# Mutations in a nanobody designed against Arthrobacter acylphosphatase

The target is acylphosphatase from Arthrobacter: MNSPQSPSGSARDQIRVTARVSGLVQGVGFRYRVMRQALKLGLTGTVINQADGSVAITAEGLPSALDGLMEWVRSPSAPGAVENVEERHSPATGEFNGFDAG

The starting nanobody, numbered sequentially along the chain, is: EVQLLESGGGLVQPGGSLRLSCAASGFTFDEFQMSWVRQAPGKGPEWVSGIISFGGYTYYADSVKGRFTISRDNSKNTLYLQMNSLRAEDTAVYYCARIVVSYDGKSPDYRGQGTLVTVSS

Predicted starting complex, target first:
Amino acid sequence: MNSPQSPSGSARDQIRVTARVSGLVQGVGFRYRVMRQALKLGLTGTVINQADGSVAITAEGLPSALDGLMEWVRSPSAPGAVENVEERHSPATGEFNGFDAG
Amino acid sequence: EVQLLESGGGLVQPGGSLRLSCAASGFTFDEFQMSWVRQAPGKGPEWVSGIISFGGYTYYADSVKGRFTISRDNSKNTLYLQMNSLRAEDTAVYYCARIVVSYDGKSPDYRGQGTLVTVSS
């Protein structure tokens, strides 16, 4: 019998980052690059264009992996021109199976 | 038989401090994230803070950042919340809660009975 509450130690310590990224970030390959970075870091979640021109990221995983993603988003390596990143941390829900763009 | 027992609540003036404790038993404490949740009179529950299983990462609701500090002592199976610069809006029953990832969205409610914090002149 497998306990559903005893995953590997790293899976038990997942959190959620919710971020809104503003700037010249749509139509520049940003969502694709976020998705690729998130998958390399073992994160689940979504990256979705918003009607106001911003991009919303919801990512779950280990705090160190999330820090890595958010450092990359703020770095010059991110495509386009990121002007602002609003970021909030909360408990993970485990609702995502992979990382998808929308 | 998960058991969580909160203590340390009381009456305090605005600007004051309190330290809450939560004694845990009935499960392997160091395998789980823990959190504090509060419920003000007439309001729904509000998540306050969380801490990963070995204490190396903590995170907070915006309303308490910079004022509250969550910590844990896994050798004593105890979770703590240090609350500084208390405000009237912090008045609530505070609950210690074990974070459980649900497969069906109907997670058991693993929280204690709560401890009342009243911030009043």

All structures and outcomes here come from computed models assessed at the binding interface, and none is measured.

## CDR3 and the CDR2 tyrosines

With the starting nanobody as the reference, K106I replaces a CDR3 lysine that has no consistent target contact. The mutation is computed to be strongly unfavorable. The variant cannot be placed reliably on the target, and the contacts do not explain the loss.

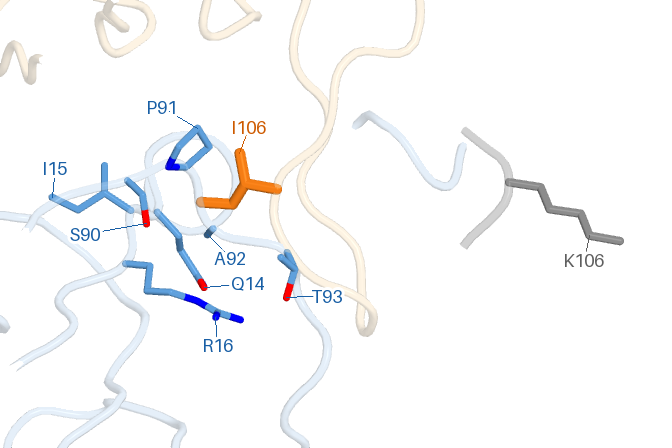
K106I near target Ile15, Pro91 and Thr93, with the old side chain in gray, the new one in orange and target residues in blue. Only one of the repeated predictions is pictured each time, with dashes for its possible hydrogen bonds; the text follows the consensus of the predictions, so the two can differ.

Y59N removes a CDR2 ring that lies against target Ile15, His89, Ser90 and Pro91. This variant is a much poorer predicted binder, with no well-defined binding mode. A short, polar asparagine probably cannot reproduce the fit of tyrosine across this broad patch.

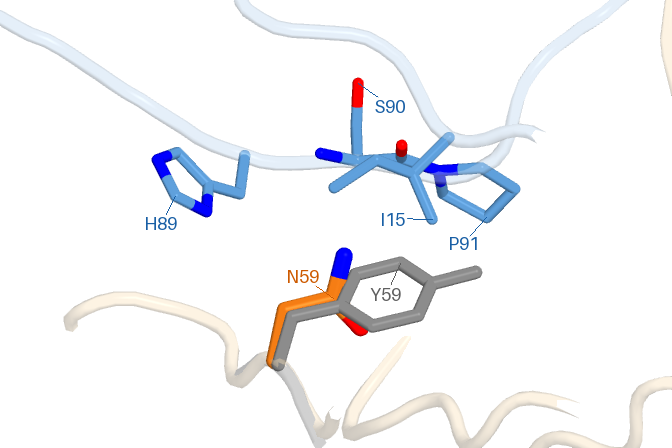
Y59N beside target Ile15, His89, Ser90 and Pro91.

Nearby, binder Tyr57 rests on target Ile15 and Pro63 and hydrogen-bonds to His89. Y57L is predicted to destabilize the complex severely, leaving its geometry uncertain. Leucine is hydrophobic but has neither the ring nor the hydroxyl, so the lost hydrogen bond may contribute.

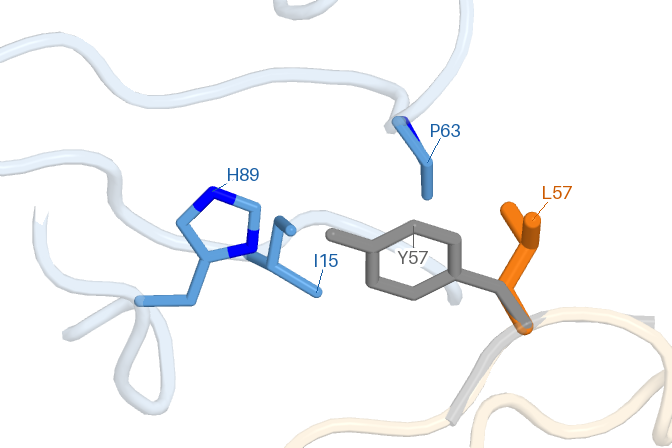
Y57L with target Ile15, Pro63 and His89.

Y103V puts a small, branched side chain in place of a CDR3 tyrosine that makes no persistent contact with the target. The result is a far poorer predicted binder. No dependable arrangement emerges, and there is no lost contact to account for this.

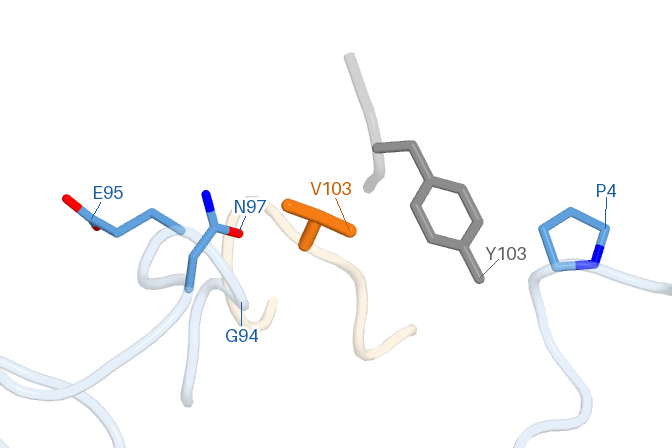
Y103V near target Pro4, Gly94, Glu95 and Asn97.

Y103E gives the same noncontacting position a negative charge. It too is computed to be highly unfavorable, and the docking is unresolved. Since a nonpolar and a charged replacement fare alike, the cost may lie in losing tyrosine itself.

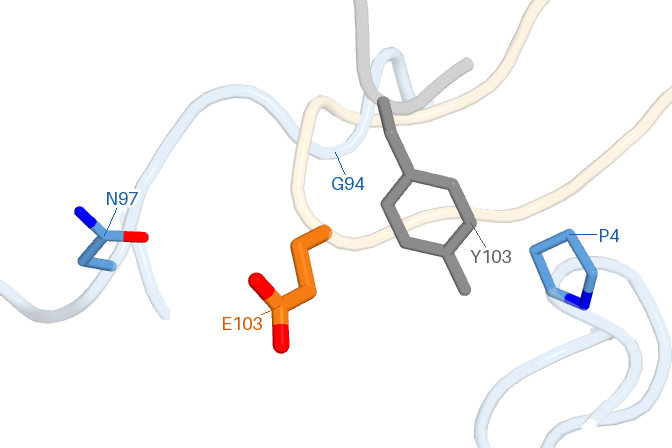
Y103E near target Pro4, Gly94 and Asn97.

## Around target Asp13 and Ile15, and the neighboring loops

Q33D alters a CDR1 glutamine that hydrogen-bonds to the backbone of target Arg12 and Gln14 and leans on Asp13. The mutation is predicted to destabilize the complex greatly, and its new contacts cannot be assigned. Aspartate is shorter and lacks the amide donor, and its charge could repel target Asp13.

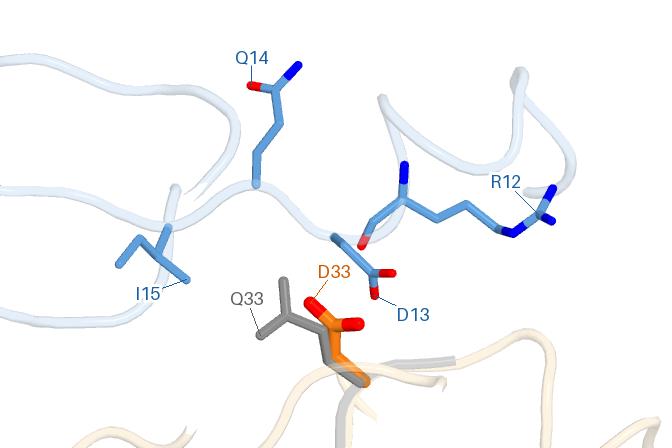
Q33D alongside target Arg12, Asp13, Gln14 and Ile15.

Y57F keeps the binder ring that meets target Ile15 and Pro63 but deletes the hydroxyl available to His89. The variant is a much poorer predicted binder and has no reliable orientation. Together with Y57L, this suggests that hydrophobic packing here is insufficient without the hydrogen bond.

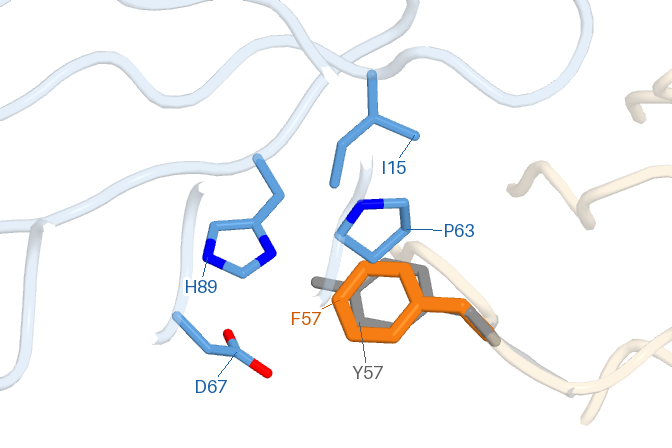
Y57F with target Ile15, Pro63, Asp67 and His89.

In CDR2, Ser53 hydrogen-bonds to target Asp13 through both its backbone and its side chain. S53E is computed to be unfavorable. The resulting structure is uncertain, but exchanging a hydroxyl donor for a carboxylate next to another carboxylate is a plausible cause.

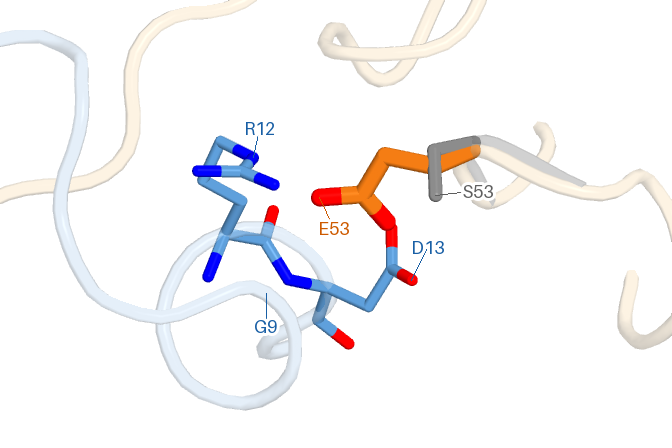
S53E near target Gly9, Arg12 and Asp13.

Y103L offers a larger aliphatic group than valine in place of binder Tyr103, which has no regular target partner. It is predicted to destabilize the complex strongly, again without a clear binding mode. The tyrosine may support the shape of CDR3, although the contacts cannot establish this.

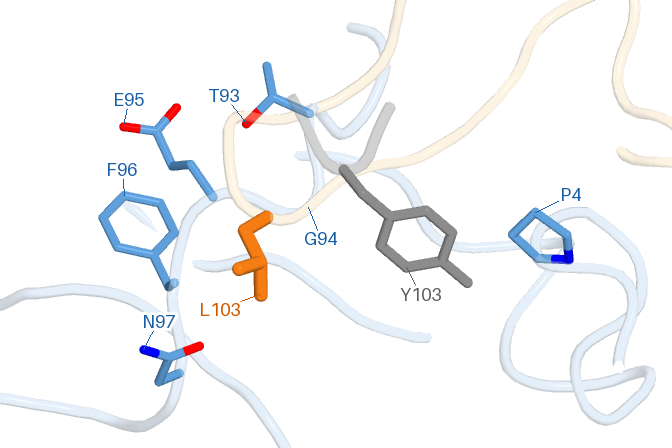
Y103L near target Pro4 and the stretch from Thr93 to Asn97.

I52R introduces a positive charge where a CDR2 isoleucine presses against target Asp13. The mutation is computed to be very unfavorable. The model is too uncertain to support a salt bridge, and the long, flexible arginine may fit poorly where a compact side chain sits in the reference.

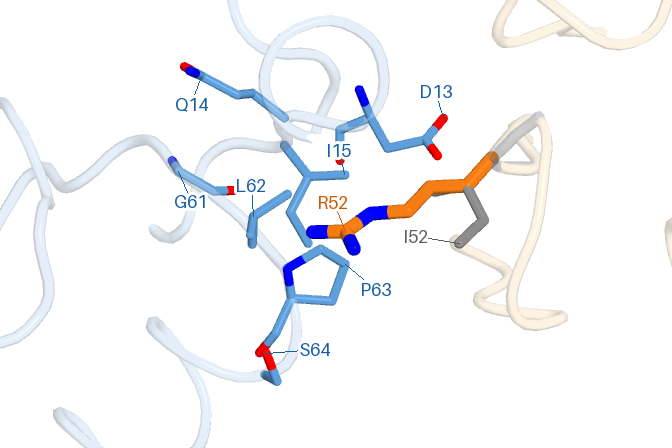
I52R with target Asp13 to Ile15 and Gly61 to Ser64.

Y59F removes only the hydroxyl from the binder tyrosine that covers target Ile15 and His89 to Pro91. This gives a far poorer predicted binder whose placement is unresolved. Tyr59 shows no hydrogen bond to the target, so its contacts leave the apparent need for the hydroxyl unexplained.

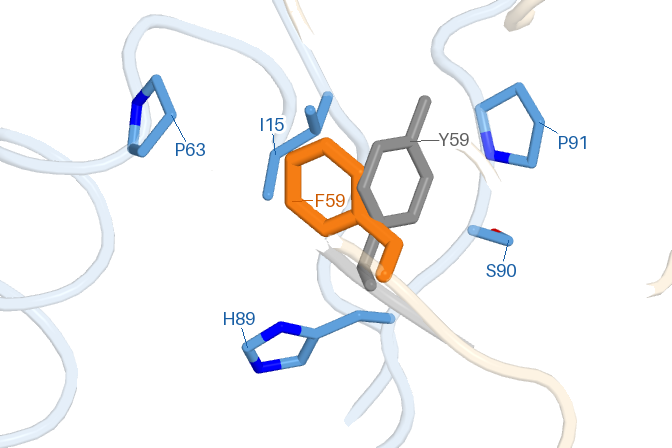
Y59F beside target Ile15, Pro63 and His89 to Pro91.

S53K substitutes lysine for the binder serine that hydrogen-bonds to target Asp13. It is predicted to destabilize the complex substantially, and no trustworthy contacts emerge. With both charges disfavored at this position, target Asp13 seems to prefer a small donor at close range.

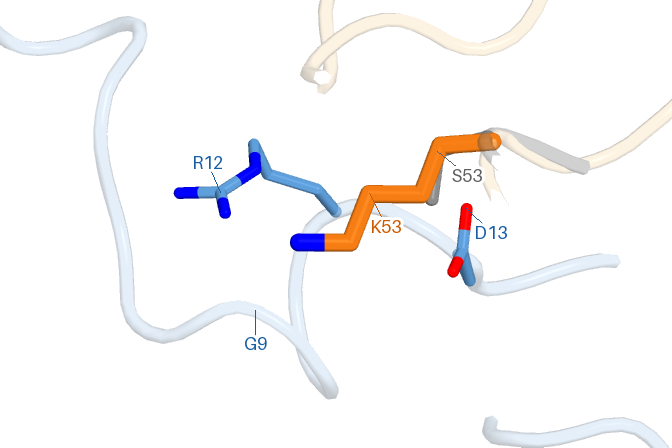
S53K near target Gly9, Arg12 and Asp13.

## The target loops at Arg12 and Thr93

F32L changes a CDR1 phenylalanine that does not consistently touch the target. Compared with the reference, still the starting nanobody, the variant is a poorer predicted binder. Its position on the target is uncertain, and the contacts offer no explanation, though the ring might help organize CDR1.

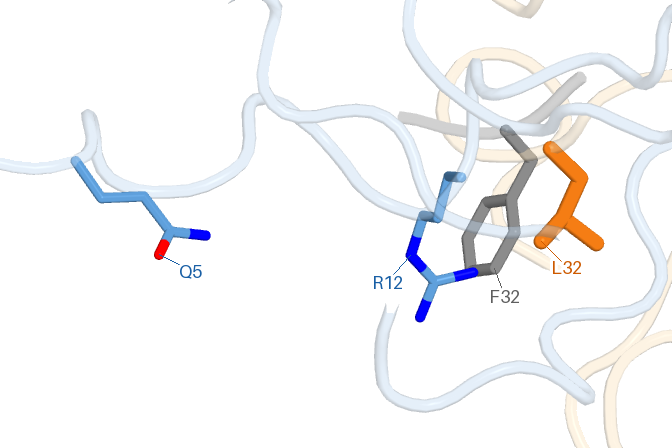
F32L with target Gln5 and Arg12.

S102G removes the side chain of a CDR3 serine that only grazes target Thr93. The mutation is computed to be strongly favorable, and this variant becomes the reference. Binder Gly102 forms a backbone-to-backbone hydrogen bond with target Thr93. Glycine's small size and conformational freedom probably let the two main chains approach at a suitable angle.

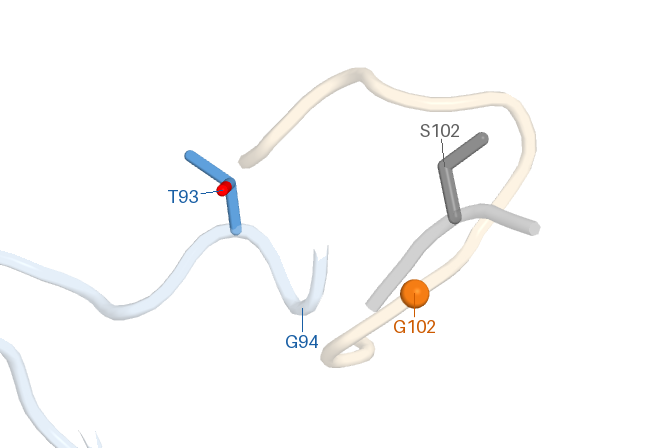
S102G beside target Thr93 and Gly94.

On the S102G background, Q33G deletes the binder side chain that contacts target Asp13 and bonds to the backbone of Arg12 and Gln14. It is predicted to destabilize the complex severely, leaving no dependable binding geometry. Because glycine adds no charge, loss of the amide's hydrogen bonds is a likely explanation shared with Q33D.

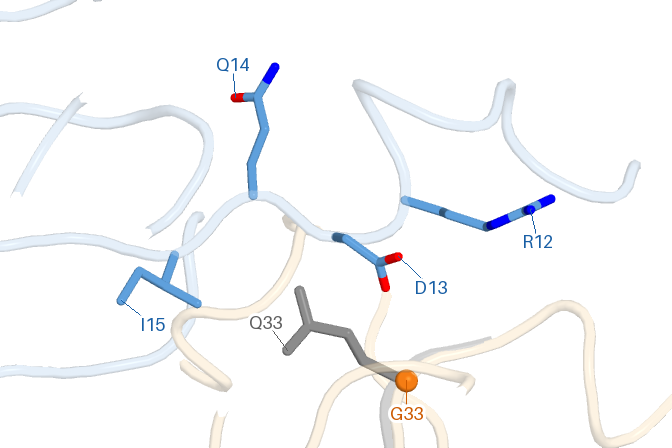
Q33G alongside target Arg12 to Ile15.

E31K reverses the charge of a CDR1 glutamate that makes only marginal contact with target Arg12 in the current reference. The variant is a much poorer predicted binder. Its contacts cannot be determined, but repulsion between the lysine and target Arg12 could matter even without close packing.

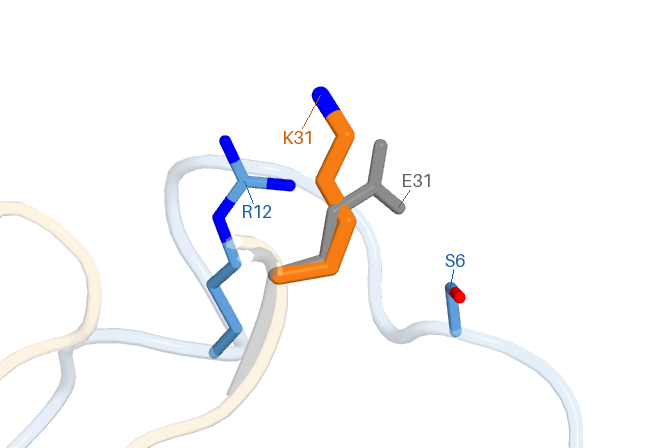
E31K near target Ser6 and Arg12.

F54D places an acidic side chain where a CDR2 phenylalanine just brushes target Asp13. The mutation is predicted to stabilize the complex, making S102G+F54D the reference. Binder Asp54 has no persistent target contact, so direct interactions do not explain the gain. Removal of a poorly buried ring or longer-range attraction to target Arg12 may contribute.

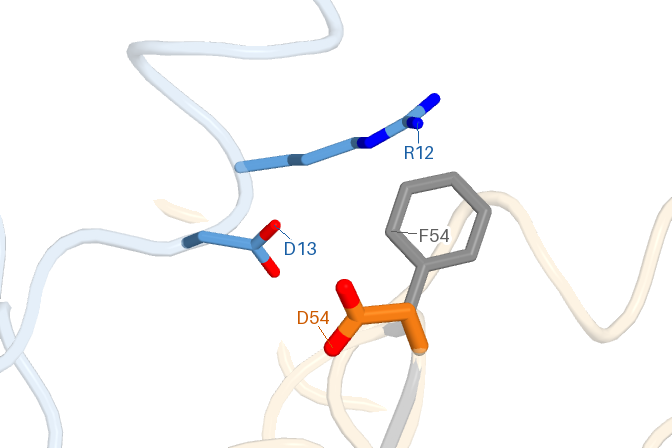
F54D with target Arg12 and Asp13.

Q33D is now applied to S102G+F54D, in which binder Gln33 still touches target Asp13 and bonds to the backbone on either side of it. The mutation is again computed to be highly unfavorable, and the nanobody cannot be positioned with confidence. The two retained mutations apparently do not compensate for the missing amide.

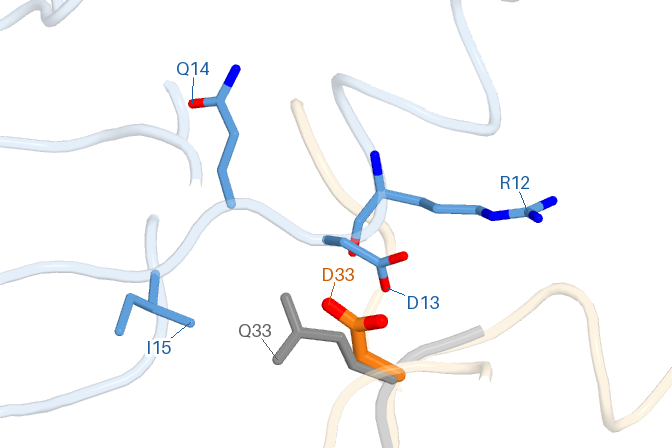
Q33D beside target Arg12, Asp13, Gln14 and Ile15.

## The interface as a whole

The best variant is S102G+F54D, a far better predicted binder than the starting nanobody: EVQLLESGGGLVQPGGSLRLSCAASGFTFDEFQMSWVRQAPGKGPEWVSGIISDGGYTYYADSVKGRFTISRDNSKNTLYLQMNSLRAEDTAVYYCARIVVGYDGKSPDYRGQGTLVTVSS

Its interface is modelled with moderate confidence. It retains the starting contacts and the bond between binder Gly102 and target Thr93. In addition, binder Val101 lies against target Ala11 and Ala92, framework Asp62 forms a salt bridge with target Arg88, and framework Trp47 extends its contact to target His89.

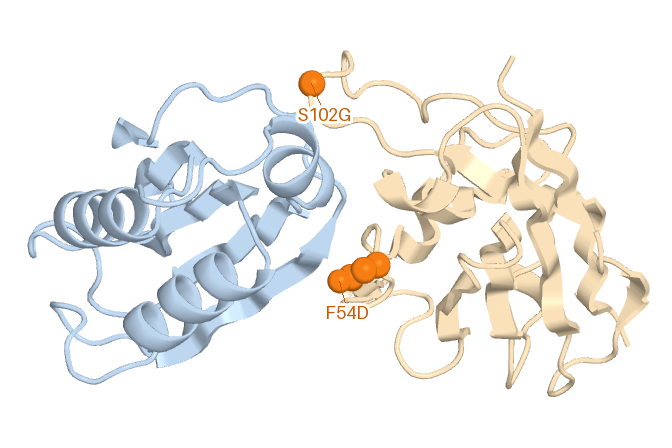
The whole final complex, with the target in pale blue, the binder in pale orange and the side chains changed by S102G+F54D as orange spheres.

The predictions favor a binder that meets the target segment from Arg12 to Gln14 with neutral, well-placed side chains. Glutamine at binder position 33 reaches the target backbone, while serine at 53 and isoleucine at 52 engage target Asp13. The target surface formed by Ile15, Pro63 and His89 to Pro91 favors tyrosines at binder positions 57 and 59, hydroxyls included. Binder Trp47 and Ile99 add packing on target Pro91, although neither is varied here. Glycine is preferred at binder position 102, where the main chain pairs with target Thr93, and aspartate is preferred to phenylalanine at the peripheral position 54.

The same predictions argue against shortening binder Gln33, placing long charged side chains at 52 or 53 even when they complement target Asp13, or putting lysine at 31 near target Arg12. They also favor keeping binder Phe32, Tyr103 and Lys106, where every replacement tried is computed to be unfavorable despite the absence of consistent target contacts.